The target was the IMS import disulfide relay-system CHCH-CHCH-like Cx9C domain-containing protein from Phaffomycetaceae, possibly a single domain of it.

Target sequence: MSEILDQLLMEDIAKYCPQPFVQYHQCISQNHENPMNCLEKQQQLASCIKKDVPAFQKIMVQCNDIMIKYQTCLQSNLEKQSVCLPLLKDIRECASGCVDMHTTSMNELK

Starting minibinder: MSEKLKKAIKIYKKIYYEEGPGSDSFLLHFIIYLVFGGKESIEYSAKLYKKYKGKYEEIIKLLKEFIEE

Co-folded model of the target and the binder:
């Protein structure tokens, strides 16, 4: 279940946002001592994911409340993110409901 | 799905299982934190890159090769 969702998200990012995804990681690689130099690349990638990645868009529409709770939890527990794991599991269950209503893409199952 | 993408996901999972919430849902967590985390997500990625430099370089290589296919 979680592996299918991650595979779908990776496929969509690679299909719809490949350049912003690579550029963000390259920027971090080249600027890890001054990572704020990569803020624009992060914003470009985040914007692309929100606007052009269909799997994430469905999750944002259907699971927004849980996603906000998870983000708030992470900001309060950065040193112990495992505290927030139940909320991530809730998001995963919600997201799998939205995505499973459509054909999922898997190399092994096609 | 491309074997290059499968390999990249595997490397991401190894990194994030150690440093994140300890979940199989690494990419979902990464995306949420990236989209909503602002500068904290950038600083976190930079720390991970320093610690896992070789793995991140392989991810970048795999993604570039996939784009060029």
């Amino acid at each position: 279940m979680s592996e299918i969702l991650d595979q779908l998200l990776m496929e969509d990012i690679a299909k719809y946002c490949p350049q912003p995804f690579v550029q963000y990681h390259q920027c971090i690689s080249q600027n890890h001592e001054n990572p704020m130099n990569c803020l624009e690349k992060q914003q470009q990638l985040a914007s692309c994911i929100k606007k052009d990645v269909p799997a994430f868009q469905k999750i944002m529409v259907q699971c927004n409340d849980i996603m906000i709770k998870y983000q708030t939890c992470l900001q309060s527990n950065l040193e112990k993110q495992s505290v927030c794991l139940p909320l991530l599991k809730d998001i995963r269950e919600c997201a799998s409901g939205c995505v499973d209503m459509h054909t999922t893409s898997m190399n092994e199952l096609k | 799905m491309s074997e290059k993408l499968k390999k990249a996901i595997k490397i991401y999972k190894k990194i994030y299982y150690e440093e994140g919430p300890g979940s199989d849902s690494f990419l979902l967590h990464f995306i949420i934190y990236l989209v909503f985390g602002g500068k904290e997500s950038i600083e976190y990625s930079a720390k991970l890159y320093k610690k896992y430099k070789g793995k991140y370089e392989e991810i970048i290589k795999l993604l570039k090769e996939f784009i060029e296919e």

All structures and binding effects described here were computed, and none was measured.

The first candidate, Leu27→Met + Leu34→Ala + Lys64→Arg, left predicted binding about the same. In binder helix 2, Met27 kept leucine's contacts with target Asp6, Leu9 and Met10. The small Ala34 gave up packing against target Tyr24 and a backbone hydrogen bond to Gln42, while Arg64 only grazed target Val22. These losses carried no evident net cost, and the starting design remained the current lead.

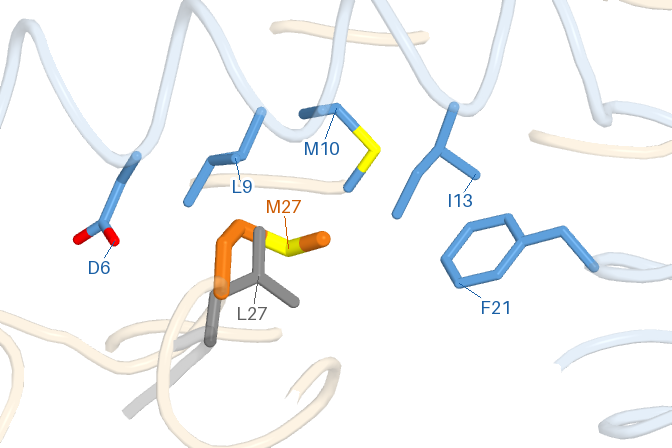
Leu27→Met near target Asp6, Leu9 and Met10, with the old side chain gray, the new one orange and target residues blue. Each close-up shows one of several predicted models, with close polar atoms joined by dashes; the text goes by what most predictions agree on, which may be fewer bonds.

With Phe30→Trp + Ile31→Val + Gly37→Ala, all in helix 2, the modelled interaction was essentially unchanged. Trp30 lay against target Phe21, Tyr24 and His25 as phenylalanine had, suggesting room for a larger ring. The shorter Val31 retained target Ile49 and Phe56 but no longer reached Leu9 or Ile13, and Ala37 made no lasting contact.

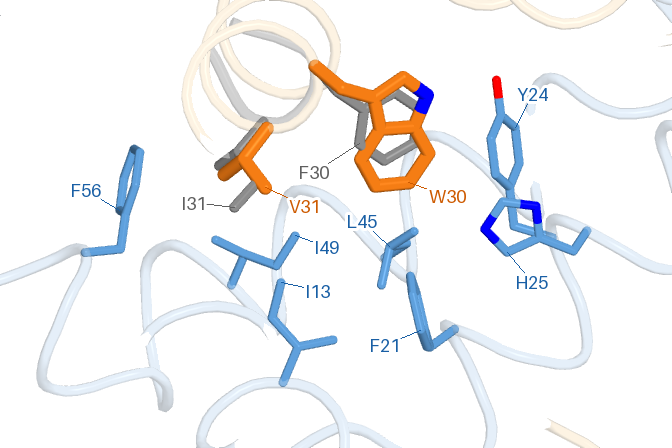
Phe30→Trp and Ile31→Val with target Phe21, Tyr24, His25, Ile49 and Phe56.

Tyr16→Leu made no appreciable difference to predicted binding. Neither side chain at this helix 1 position held a steady contact with the target, which probably explained the tolerance.

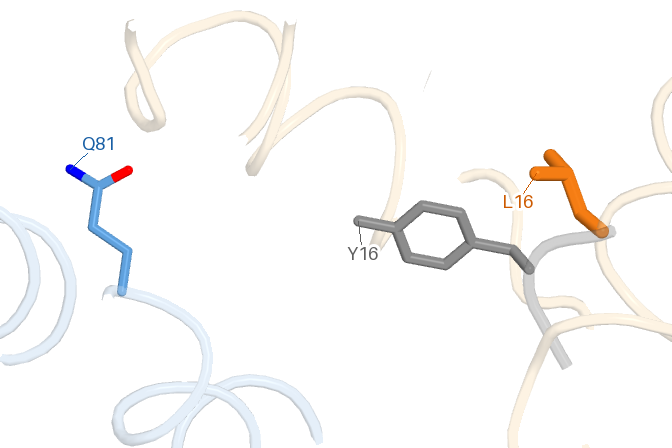
Tyr16→Leu with target Gln81.

Tyr56→Arg was predicted to destabilize the complex. The helix 4 tyrosine had only brushed target His25, and arginine made no stable contact. Elsewhere, binder Leu28 lost target Ile91 and binder Phe30 lost target Phe21, so the ring may have helped indirectly, by supporting the binder's shape.

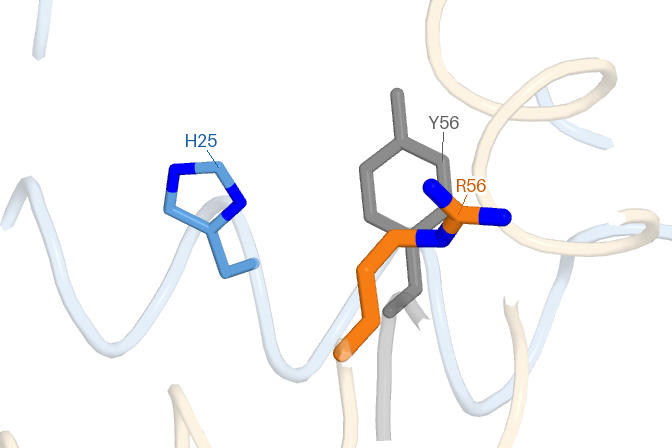
Tyr56→Arg with target His25.

For Lys6→Arg + Tyr12→Phe + Ser25→Gly, predicted binding held level. Phe12, in helix 1, still rested against target Met10, Phe21 and His25 but lacked the hydroxyl that had hydrogen-bonded to His25. In the following loop, Gly25 exchanged contact with target Leu88 for a backbone hydrogen bond to Asp6, a possible compensation. Arg6 did not engage the target.

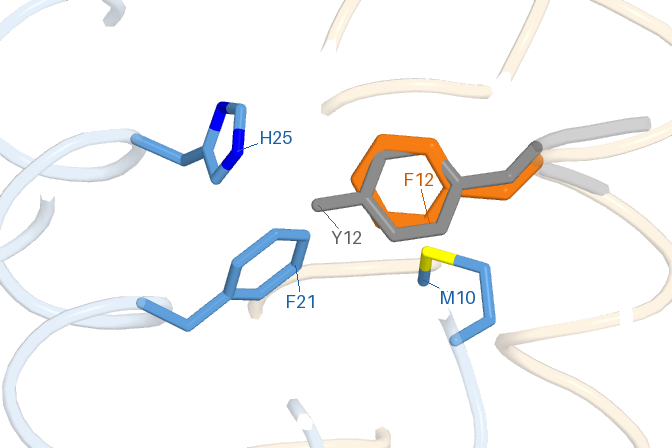
Tyr12→Phe with target Met10, Phe21 and His25, the old binder superimposed on the new pose.

The modelled interaction got weaker with Ile9→Glu + Lys50→Ser + Ile60→His. Ile9 of helix 1 had lain against target Gln7 and Met10, whereas glutamate lost the methionine and put a negative charge beside target Asp6. Repulsion was a plausible cause, though not isolated: Ser50 also withdrew from target His32, and His60 traded target His25 for Val22.

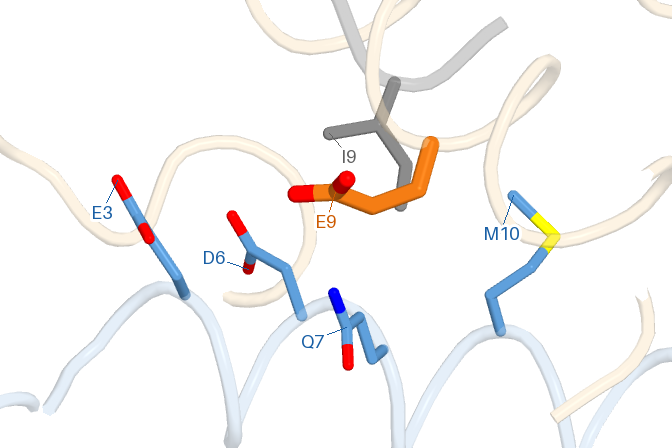
Ile9→Glu with target Glu3, Asp6, Gln7 and Met10.

Lys39→Ile had a neutral predicted effect on the complex. Both side chains at this helix 3 position touched target Met36, suggesting that a hydrocarbon surface sufficed and the charge mattered little.

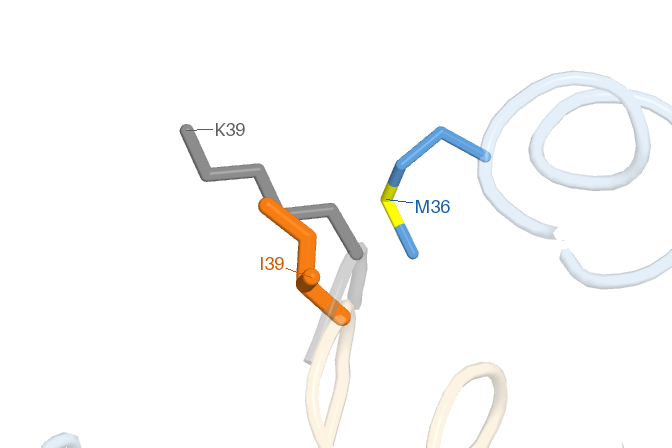
Lys39→Ile with target Met36.

Phe36→Tyr strengthened predicted binding. The helix 2 ring stayed against target Met67 and Gln71, and although a backbone hydrogen bond to Gln71 disappeared, a new hydrogen bond reached target Asn64. The added hydroxyl likely suited this partly polar patch. This candidate became the current lead.

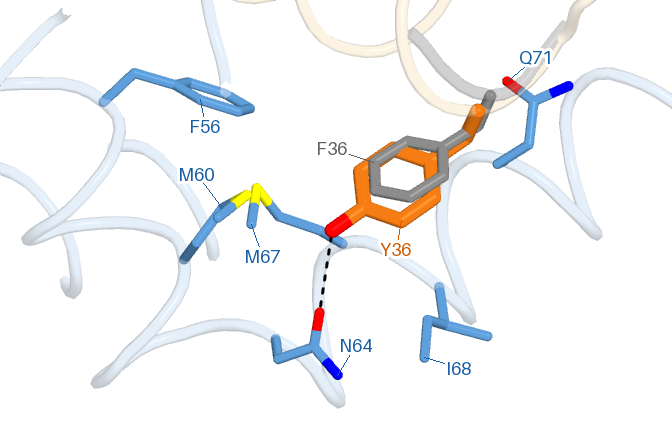
Phe36→Tyr with target Asn64, Met67 and Gln71.

Tyr56→Phe made the modelled interaction weaker. In the current lead, Tyr56 rested against target His25; phenylalanine lost that contact, and binder Leu28 lost its backbone hydrogen bond to target Asp6. Taken with the arginine result, this suggested that a ring alone was insufficient and that the hydroxyl helped position it.

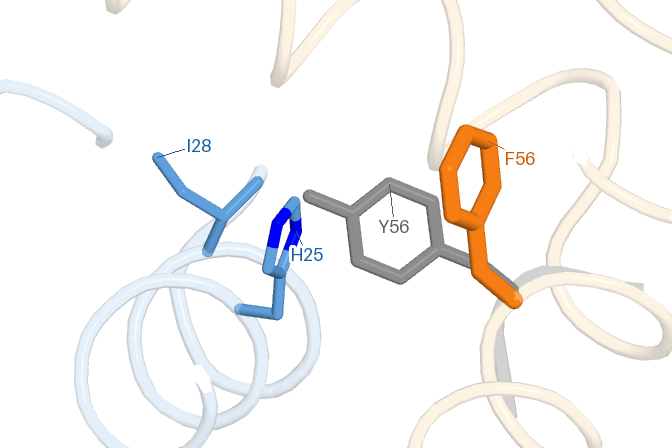
Tyr56→Phe with target His25 and Ile28.

Leu27→Met + Tyr49→Ala + Ile67→Ala was predicted to stabilize the complex and became the current lead. Met27 formed a backbone hydrogen bond to target Asp6 and kept Met10, but lost Leu9. Ala49, in helix 3, surrendered tyrosine's hydrogen bond to target Ser29, and Ala67, in helix 4, retreated from target Pro18 and Val22. These mostly reduced contacts did not explain the gain. Smaller side chains perhaps let the binder settle differently, as its Tyr56 now reached target Ser29 and its Leu28 reached target Arg92.

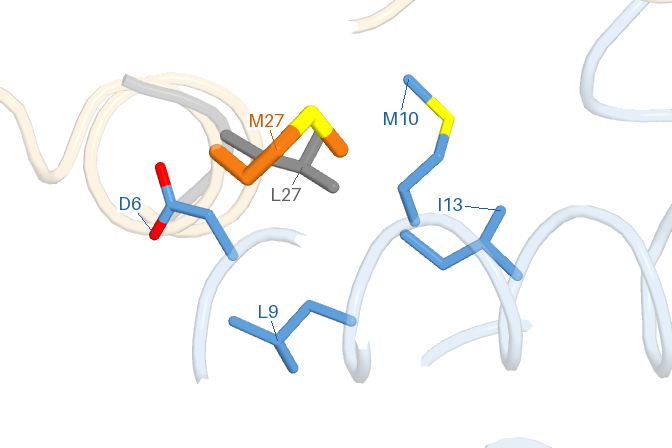
Leu27→Met with target Asp6, Leu9, Met10 and Ile13.

Predicted binding was stronger with Asp24→Glu + Ile42→Arg + Ser45→Met. The loop aspartate had hardly met the target, while the longer Glu24 formed a salt bridge with target Arg92 and a backbone hydrogen bond to Ser2. In helix 3, Arg42 preserved isoleucine's packing against target Pro35, Met36, Leu39 and Gln42, reached Cys38, and hydrogen-bonded to Gln42 and the Pro35 backbone. Met45 replaced a hydrogen bond to target Tyr24 with packing against that ring. Any of these could have contributed, and all were carried into the current lead.

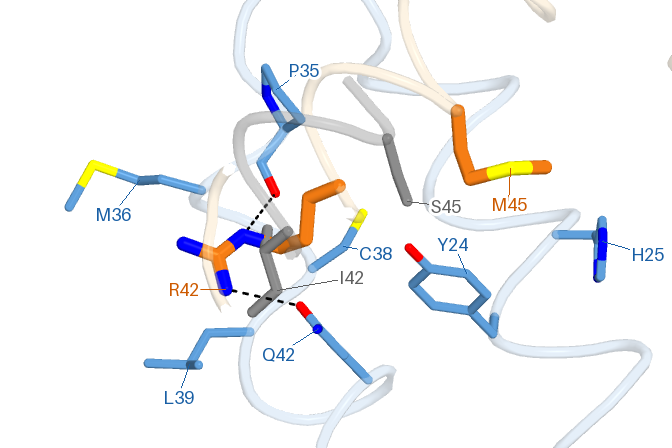
Ile42→Arg and Ser45→Met with target Tyr24, Pro35, Met36, Leu39 and Gln42.

Val35→Tyr + Arg42→Ala + Lys64→Glu left the modelled interaction far weaker. Ala42 kept target Pro35 and a backbone hydrogen bond to Gln42, but lost arginine's side-chain bonds and its reach to Met36, Cys38 and Leu39. Tyr35 gained hydrogen bonds to the backbone of target Ala46 and Lys50, and Glu64 gained one to target Gln26. Removing arginine was the likeliest cause, although the bulky Tyr35 may also have interfered, since neighbouring Tyr36 lost target Met67.

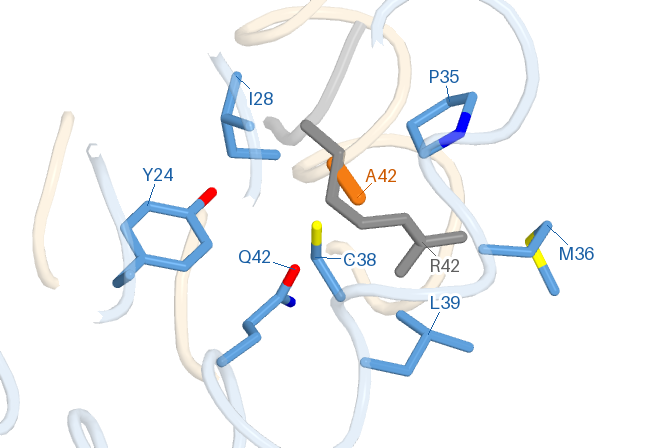
Arg42→Ala with target Pro35, Met36, Cys38, Leu39 and Gln42.

Ile32→Phe + Val35→Ala + Glu40→Asp weakened predicted binding. In helix 2, Phe32 added target Phe56 and Leu88 to isoleucine's partners Met67, Tyr70 and Ile91. However, Ala35 scarcely reached target Ala46 and Lys50, Asp40 drew away from target Gln81, and binder Tyr33 lost its hydrogen bond to that glutamine. Either crowding by the ring or shortening of the other side chains could have been responsible.

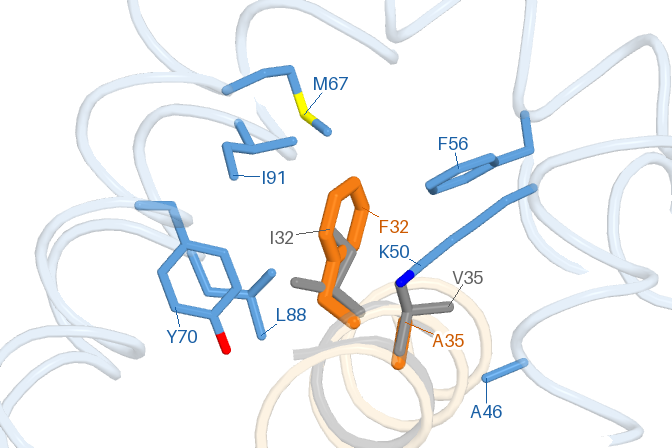
Ile32→Phe and Val35→Ala with target Ala46, Lys50, Phe56, Met67, Tyr70 and Ile91.

The combination Phe30→Tyr + Gly38→Gln + Tyr56→Phe was predicted to destabilize the complex. Phe30 had nestled among target Phe21, Tyr24, His25 and Leu45, but Tyr30 retained only Phe21, perhaps because its hydroxyl fitted poorly there. Gln38 kept the loop's backbone hydrogen bond to target Gln42. Phe56 preserved tyrosine's contacts this time, yet it had been unfavourable alone, so Tyr30 could not take all the blame.

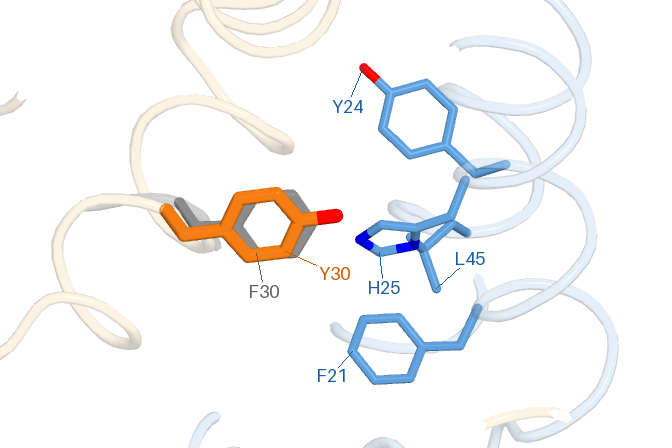
Phe30→Tyr with target Phe21, Tyr24, His25 and Leu45.

With Glu24→Asp + Met27→Leu + Ala67→Ile, all returns to starting residues, predicted binding was much weaker. Asp24 lost the salt bridge to target Arg92 and the backbone bond to Ser2. Leu27 kept its packing but lost the backbone bond to target Asp6, while Ile67 regained target Pro18 and Val22. The result fitted a need for glutamate's extra reach, without separating it from the other changes.

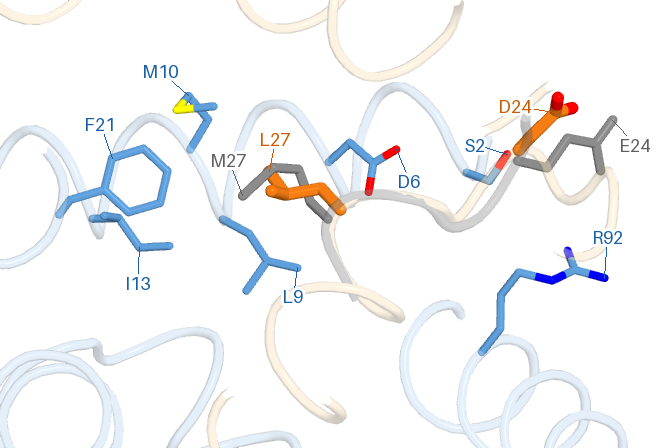
Met27→Leu and Glu24→Asp with target Ser2, Asp6, Leu9, Met10 and Arg92.

Lys13→Gln + Ala46→Ser + Glu57→Ile sharply weakened the modelled interaction. Positions 13 and 57 had little target contact before or after. In helix 3, Ala46 had fitted against target His32 and Pro35; serine kept Pro35 but hydrogen-bonded to the His32 backbone in place of packing. Binder Lys50 also lost its salt bridge to target Glu33, and binder Arg42 lost target Met36. A slight displacement of the helix was possible, but the contacts did not fully explain so large a drop.

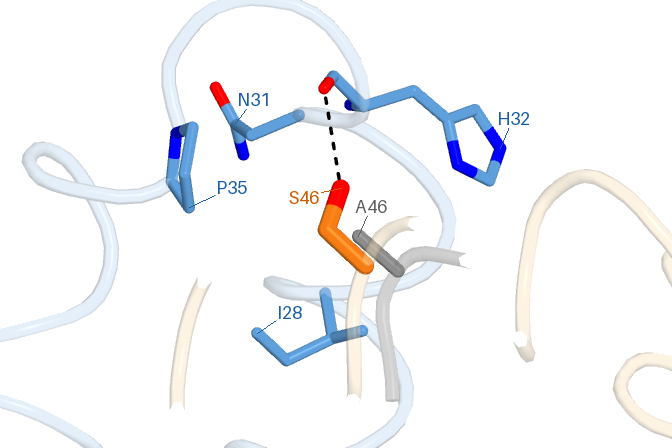
Ala46→Ser with target Ile28, Asn31, His32 and Pro35.

The best design overall carried Asp24→Glu + Leu27→Met + Phe36→Tyr + Ile42→Arg + Ser45→Met + Tyr49→Ala + Ile67→Ala. Its predicted binding was far stronger than the starting design's, and its interface was modelled with confidence.

Final minibinder: MSEKLKKAIKIYKKIYYEEGPGSESFMLHFIIYLVYGGKESREYMAKLAKKYKGKYEEIIKLLKEFAEE

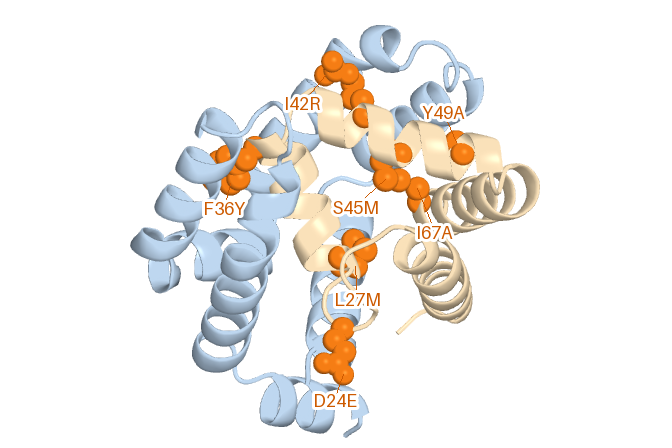
The whole final complex, with the target pale blue, the binder pale orange and side chains differing from the start as orange spheres.

For this target, the predictions favoured a largely hydrophobic helix 2. Binder Met27, Leu28, Ile31 and Ile32 covered target Leu9, Met10, Ile13, Met67 and Ile91, while Phe30 met target Phe21 and Tyr24. Single changes supported tyrosine at binder positions 36 and 56, although the Tyr36 hydrogen bond to target Asn64 did not persist in the final model.

Around that core, combined changes favoured long side chains on the binder: Glu24 toward target Arg92, Arg42 toward target Pro35 and Gln42, and Met45 against target Tyr24. They also pointed to valine at binder position 35 and alanine at 46, 49 and 67, while positions 16 and 39 tolerated the replacements tried. The predictions argued against replacing Tyr56 and, less directly, against shortening Glu24 or Arg42, adding a hydroxyl at binder position 30 or 46, enlarging Ile32, or placing an acid at binder position 9 beside target Asp6.